An arginine in a loop of the target, a winged helix-turn-helix transcriptional regulator from the Terrabacteria group, stood beside a largely helical binding surface. Its side chain offered a partner both a positive charge to pair with and a long stem to lie against. The partner here was a 120-residue nanobody. All structures and binding outcomes described were computed rather than measured.

Target sequence: MGANANAESAAAVVDRGLRALADGNRRAILAAVRDEPRAVGELAGTLALSQQVVSHHLRVLRDAELVEETRDGTRHLFAVRTDGLVAVRDYLDRFWPTHLARLKAAVEGGARNRGGDPAHEHGDGDASAGRGHPRA

Starting nanobody: EVQLVESGGGLVQPGGSLTLSCAASGRTFLIILMAWYRQAPGKKRELVAGIMRSGNAEYMDSVKGRFTISRDNAKNSVYLQMNSLRAEDTAVYYCAAVDLLPLDFQVSYWGQGTLVTVSS

In silico complex, binder last:
């Protein structure tokens, strides 16, 4: 029945999302599928995890409504679910009242280490649409 | 993937004004923060101002009262109004965006930069 989905509170949806995000491997999986769908085998290779472990994490993420499964021929692909992730994004935005120090620390501690170049020096243009925007 | 494109840089006299624009395109739905950074010749890139989706904004001390950051969420755009410009504001200005994932609070996307030169 649709009543369960309609009756579930926004807080319950966010709680499941936050619980799912508490695991580092699940955060890494979400980052890997952020811009394009990927198969279990691709994720397992990228994350150095077994396919069984990746499949387990994907089920947890799917149950938390953070990913969805699609088919491309014989392949099962996983992609982010926009609605679940947006809910978490909006919740977290309310708990970061002073973001300036975090933005400064991020430049000094991470992304700046790549010489400040946009999108890290990968092959250009012909691949630019491919990394998170898979147009081949 | 998200692309950021800055515009509005140029040559201006001390005390003048410029408005920088940055348009975000692509899969922007997880962007949580947008910001302007600048890099003067021979110096490290530094944060100028940042703005949350809610519209709350923060500024480095040296630009408070002179610069105003704003955003238009419907257009996925952020702006930097720069008034009372000084020679020390001369720099390449970069738009930056922070993605929700992977929850490490690091700049995920950089624009190409736009040059602002303040010279008499």
């Amino acid at each position: 029945m649709g009543a369960n989905a309609n009756a579930e509170s926004a807080a319950a949806v966010v709680d499941r999302g936050l619980r799912a995000l508490a695991d580092g491997n699940r955060r890494a999986i979400l980052a890997a599928v952020r811009d394009e769908p990927r198969a279990v085998g691709e994720l397992a290779g990228t994350l150095a995890l077994s396919q069984q472990v990746v499949s387990h994490h994907l089920r947890v993420l799917r149950d938390a409504e953070l990913v969805e499964e699609t088919r491309d021929g014989t392949r099962h692909l996983f992609a982010v679910r926009t609605d679940g992730l947006v809910a978490v994004r909006d919740y977290l935005d309310r708990f970061w009242p002073t973001h300036l120090a975090r933005l400064k620390a991020a430049v000094e501690g991470g992304a700046r280490n790549r010489g400040g170049d946009p999108a890290h020096e990968h092959g250009d243009g012909d691949a630019s649409a491919g990394r998170g925007h898979p147009r081949a | 993937e998200v692309q950021l494109v800055e515009s509005g840089g140029g040559l201006v006299q001390p005390g003048g004004s410029l408005t920088l624009s940055c348009a975000a395109s692509g899969r922007t739905f997880l962007i949580i923060l947008m910001a302007w950074y600048r890099q003067a010749p021979g110096k490290k890139r530094e944060l100028v101002a940042g703005i949350m989706r809610s519209g709350n904004a923060e500024y480095m001390d040296s630009v408070k009262g002179r610069f105003t950051i704003s955003r238009d969420n419907a257009k996925n755009s952020v702006y930097l109004q720069m008034n009372s410009l000084r020679a020390e504001d001369t720099a390449v200005y970069y738009c930056a965006a922070v993605d929700l994932l992977p929850l490490d609070f690091q700049v995920s996307y950089w624009g190409q930069g736009t040059l602002v030169t303040v010279s008499s």

Residues are numbered sequentially along each chain, not by an antibody scheme, and the arginine is target Arg34. Each trial edited the best nanobody so far, called the baseline, and was compared with it.

The first trial made A35V in CDR1, and the mutant was predicted to bind about as well as the baseline. Neither alanine nor valine kept a steady contact with the target. The pose shifted and salt bridges formed elsewhere, to target Arg114 and Asp117, but brought no net benefit. Ala35 was retained.

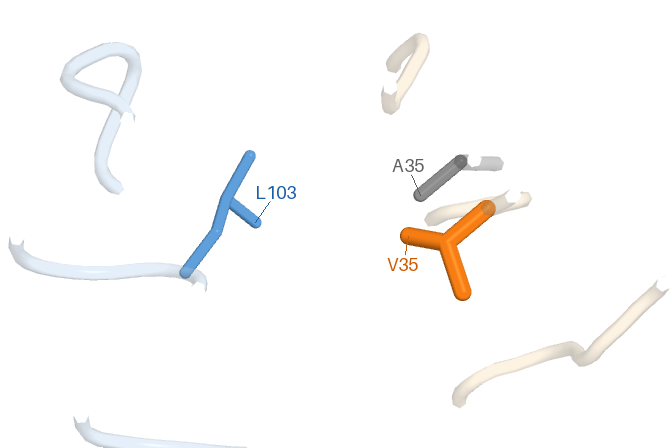
A35V is shown with target Leu103, with the old side chain in gray, the new in orange and the target in blue. The close-ups each come from a single predicted structure, whose polar contacts are dashed; a bond that most other predictions lack is treated as absent in the text.

L33T, also in CDR1, was essentially neutral for predicted binding. Leucine had rested against target His99 and Leu103, whereas threonine, in a shifted pose, hydrogen-bonded to His99. The polar contact may have offset the lost packing. The baseline stayed as it was.

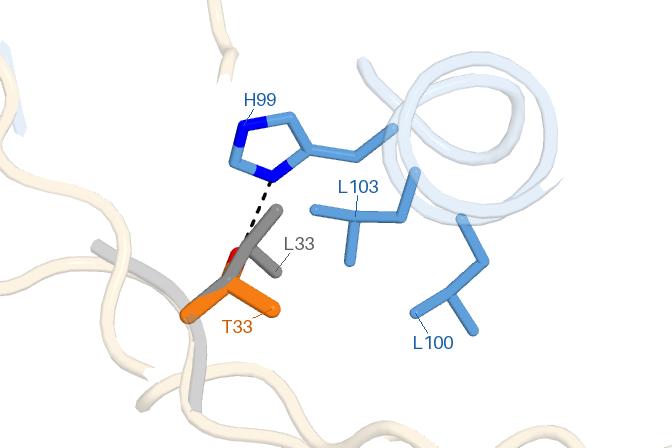
L33T is shown with target His99, Leu100 and Leu103, the old binder laid onto the new pose.

The prediction for L30I in CDR1 was a probable loss in affinity. Binder Leu30 had packed against target Leu85, but the isoleucine variant could not be placed reliably, so its contacts offered no explanation. Leucine was kept.

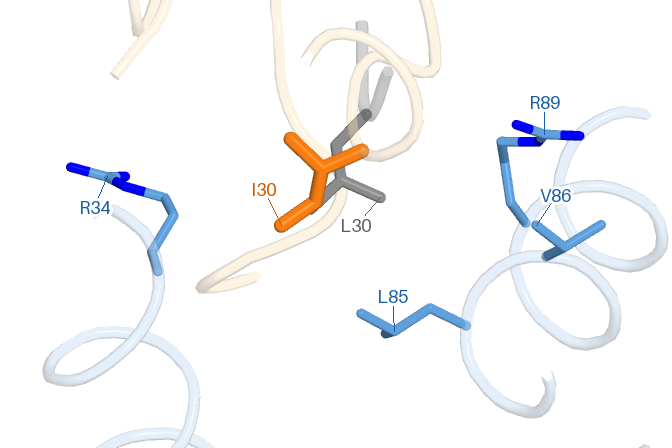
L30I is shown with target Arg34, Leu85, Val86 and Arg89.

The L33I variant was modelled as binding more strongly than the baseline. Isoleucine only grazed target His99 and Leu103, where leucine had packed. However, the pose shifted: binder Arg27 formed a salt bridge with target Asp35, and backbone hydrogen bonds joined binder Arg53 to target Asp93 and binder Pro102 to target Arg27. The benefit probably came from this reseating of the loops. L33I was carried forward.

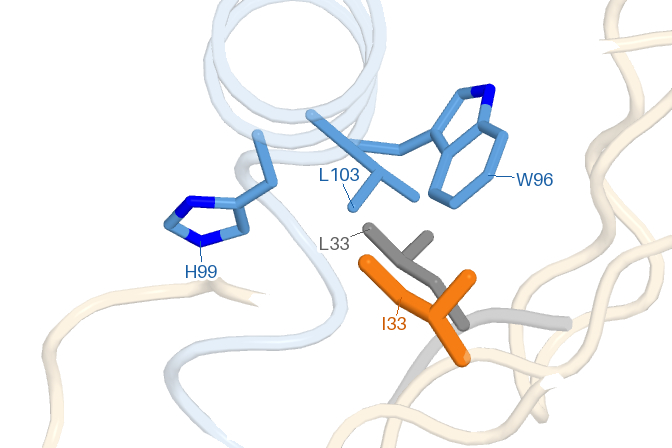
L33I is shown with target Trp96, His99 and Leu103.

The mutant combining L30Y with S54I in CDR2 was expected to bind far less avidly than the baseline. Binder Leu30 had lain against target Arg34 and Leu85, and binder Ser54 had hydrogen-bonded to target Asp93. No dependable pose emerged for the variant. Tyrosine may have been too bulky, and isoleucine lacked serine's hydroxyl, but the effects could not be separated. Both edits were dropped.

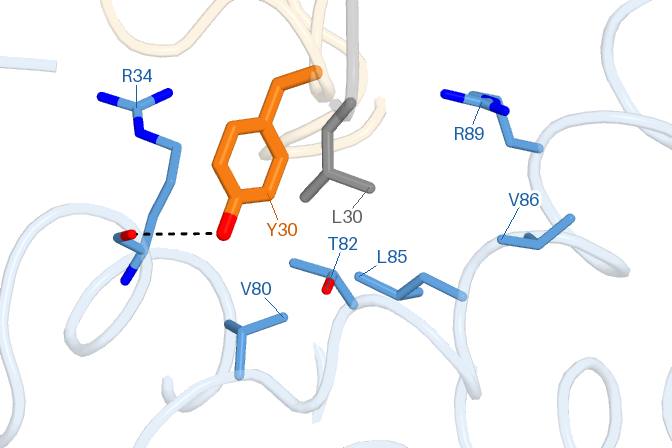
L30Y is shown with target residues including Arg34, Leu85 and Arg89.

F29L in CDR1 was a predicted loss for binding. Leucine preserved phenylalanine's packing against target Thr82 and its backbone hydrogen bond to Arg89, and also reached Val86. Yet the pose moved, and binder Arg53 and Ser54 lost their backbone hydrogen bonds to target Asp93. That cost in CDR2 may have outweighed the added packing, and Phe29 stayed.

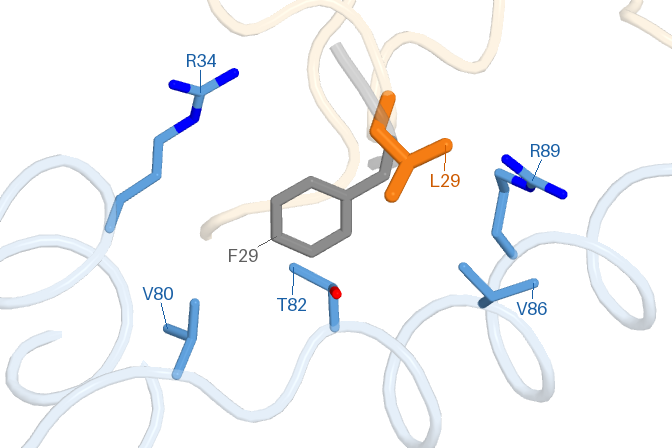
F29L is shown with target residues including Thr82, Val86 and Arg89.

For M52W in CDR2, the computation pointed to lower affinity. Methionine had fitted against target Asp93 and Trp96, while the tryptophan variant found no convincing placement. A large, rigid ring may have been hard to accommodate where a flexible chain had lain. The edit was set aside.

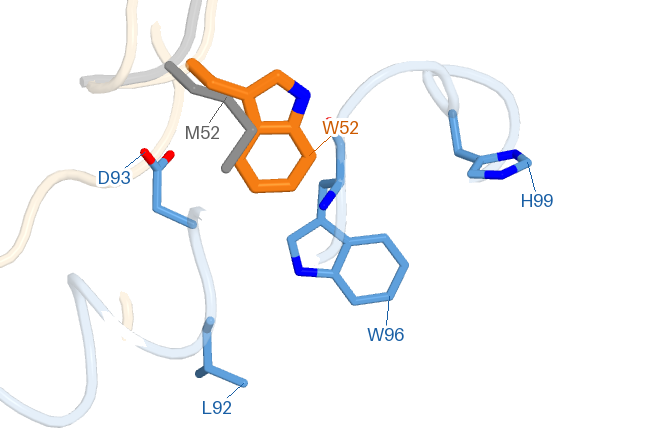
M52W is shown with target Leu92, Asp93, Trp96 and His99.

With M52N, the nanobody was predicted to bind more strongly than the baseline. Asparagine kept the packing against target Asp93 and Trp96 and added a hydrogen bond to the Asp93 backbone. Elsewhere, new polar contacts reached target Leu103 and Arg114. Together with the tryptophan result, this suggested that the position suited a compact side chain able to donate a hydrogen bond. M52N joined L33I in the baseline.

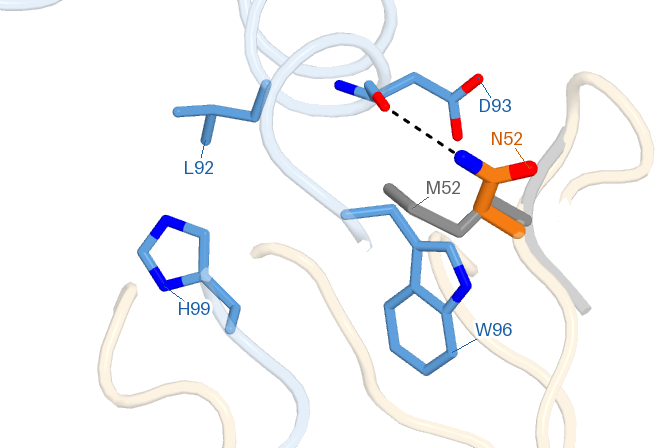
M52N is shown with target Leu92, Asp93, Trp96 and His99.

The L30E mutant was expected to bind far less avidly than the baseline. Glutamate formed a salt bridge with target Arg34 but gave up leucine's packing against that residue and Leu85. Binder Glu1 and Arg27 also lost backbone hydrogen bonds to target Asp35 and Arg34, respectively. A charge pair was apparently a poor exchange for the nonpolar fit, and the edit was discarded.

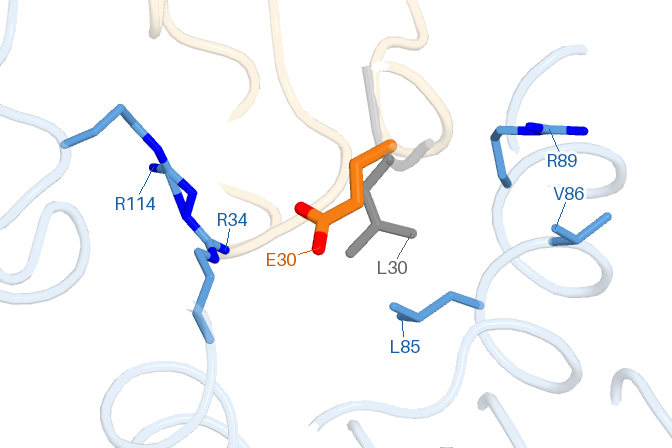
L30E is shown with target residues including Arg34, Leu85 and Arg89.

F29E, together with Y109W in CDR3, was a predicted gain for binding. Glutamate lost phenylalanine's packing against target Val80 and Thr82 but kept the backbone hydrogen bond to Arg89. Tyrosine had touched and hydrogen-bonded to target Arg114, whereas tryptophan lay against Arg34. Aromatic rings pair well with arginine, and an acidic residue might suit this basic neighborhood, but neither edit was tested alone. Both entered the baseline.

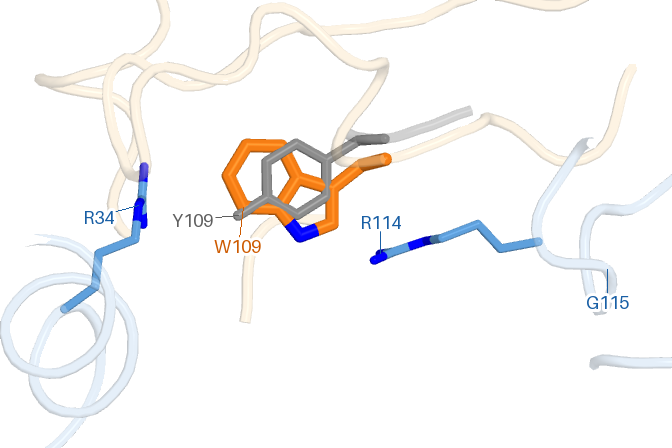
Y109W is shown with target Arg34, Arg114 and Gly115.

The modelled verdict on S54R was a probable loss in affinity. Serine had hydrogen-bonded to target Asp93, while arginine merely leaned on it and made no salt bridge despite the opposite charge. Binder Asn52 and Arg53 lost their hydrogen bonds to Asp93 as well. The small serine seemed to support a network that the longer chain disturbed, and it was retained.

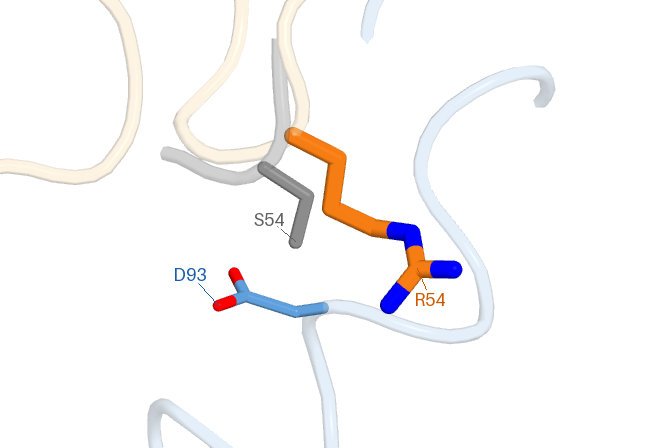
S54R is shown with target Asp93.

The variant carrying R27W in CDR1 and E58F in CDR2 was computed to bind less strongly than the baseline. Tryptophan kept the main-chain hydrogen bond to target Arg34 and packed against Arg34 and Val80, but lost the bond that the old side chain had made to the Arg34 backbone. Phenylalanine touched target Trp96 as well as Leu100, which glutamate had already reached. The pose shifted, and the salt bridge from binder Arg45 to target Asp117 disappeared. The extra packing may not have repaid the polar losses, though neither edit could be blamed alone. Neither was kept.

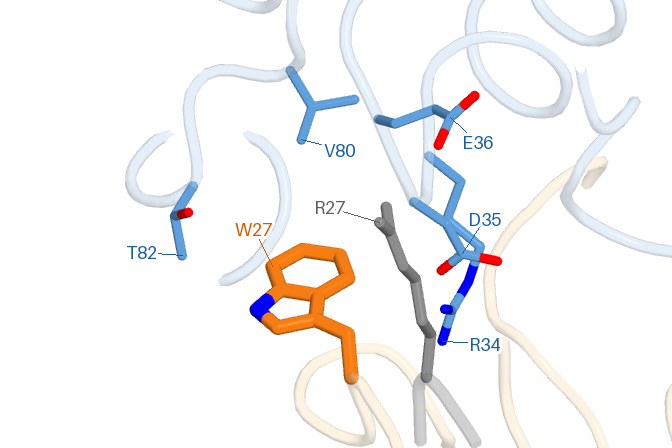
R27W is shown with target residues including Arg34, Asp35 and Val80.

The mutant with I31Q in CDR1 and Y59W in CDR2 was expected to bind far less avidly than the baseline. Isoleucine had brushed target Arg34 and Arg89, and glutamine brushed only Arg89. Binder position 59 had no stable contact before or after. These contacts did not explain so large a drop, and the baseline was unchanged.

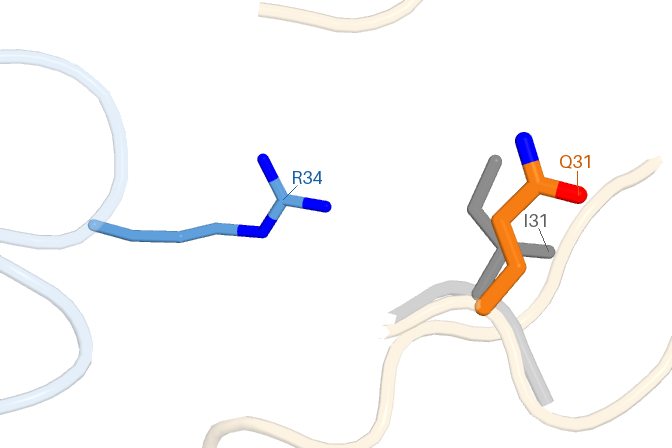
I31Q is shown with target Arg34.

P102D in CDR3 was a large predicted loss for binding. Proline had packed against target Arg27 and made a backbone hydrogen bond to it. Aspartate held no lasting contact, although its charge complemented the arginine, and neighboring binder Leu101 lost touch with target Ala31. Proline's ring had probably held the loop in a shape that fitted this helix. Pro102 remained.

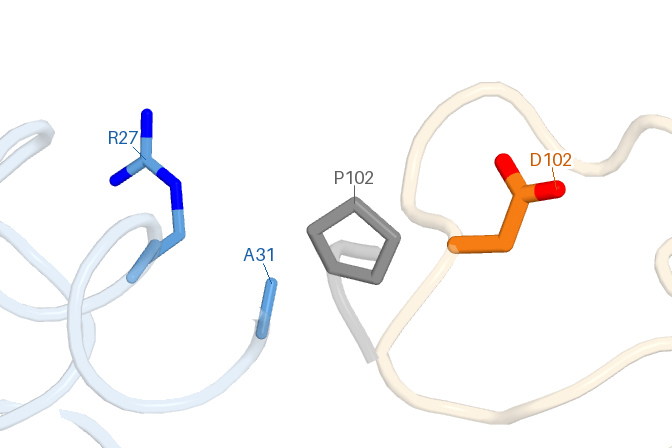
P102D is shown with target Arg27 and Ala31.

L30I, tried again on the updated baseline, was predicted to lower affinity. Isoleucine kept leucine's contact with target Leu85 and added one with Arg34, so the contacts alone did not account for the result. Branching close to the backbone may have suited this position less well. Leucine was kept.

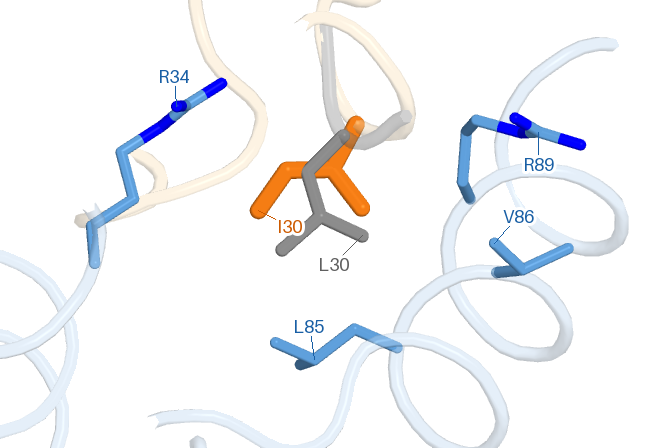
L30I is shown with target Arg34, Leu85, Val86 and Arg89.

The D99E variant, edited in CDR3, was modelled as binding far less strongly than the baseline. Aspartate had both packed against target Arg34 and formed a salt bridge with it, whereas glutamate kept only the bridge. Binder Arg27 lost its backbone hydrogen bond to Arg34, and binder Leu101 came away from target Ala31. Since the charge was unchanged, the extra methylene probably upset the local spacing. Asp99 was retained.

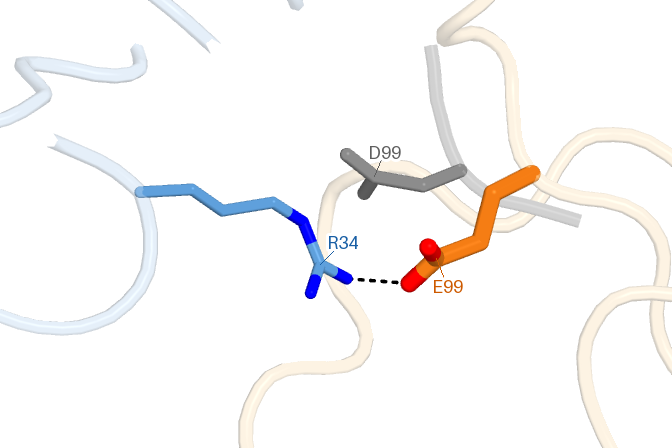
D99E is shown with target Arg34.

The best design overall therefore carried F29E, L33I, M52N and Y109W. It was predicted to bind far better than the starting nanobody, with moderate confidence in the modelled interface.

Final nanobody: EVQLVESGGGLVQPGGSLTLSCAASGRTELIIIMAWYRQAPGKKRELVAGINRSGNAEYMDSVKGRFTISRDNAKNSVYLQMNSLRAEDTAVYYCAAVDLLPLDFQVSWWGQGTLVTVSS

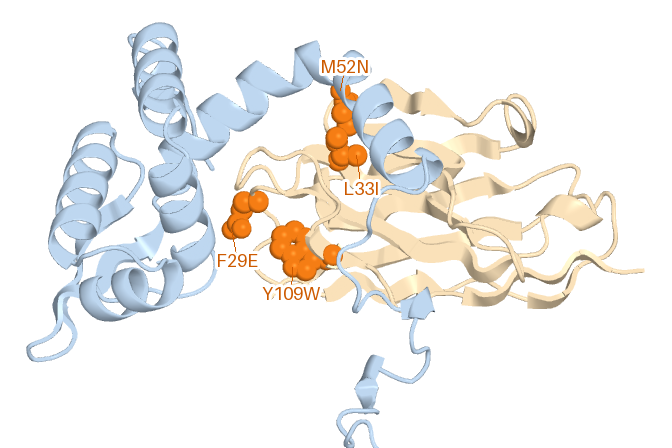
The final complex is shown with the target in pale blue, the binder in pale orange and the side chains that differ from the start as orange spheres.

The predictions favored a binder that closely surrounded target Arg34, with a short acidic side chain at position 99 and an arginine at 27 bonding to the target backbone. Tryptophan at 109 joined this group, though it was supported only in combination with Glu29. At target Asp93, they favored compact hydrogen-bonding residues, namely Asn52 and Ser54.

Among the binder's nonpolar positions, the predictions preferred leucine at 30 against target Leu85, isoleucine at 33, which finally lay against target Trp96, and proline at 102 against target Arg27. The CDR3 leucines at 100, 101 and 103 supplied further packing but were never varied. The results argued against bulky replacements at 52 and 54, against isoleucine or glutamate at 30, and against a longer acid at 99. They also cautioned against adding a charge simply because an opposite one lay nearby, since at positions 30, 54 and 102 this displaced existing contacts and weakened predicted binding.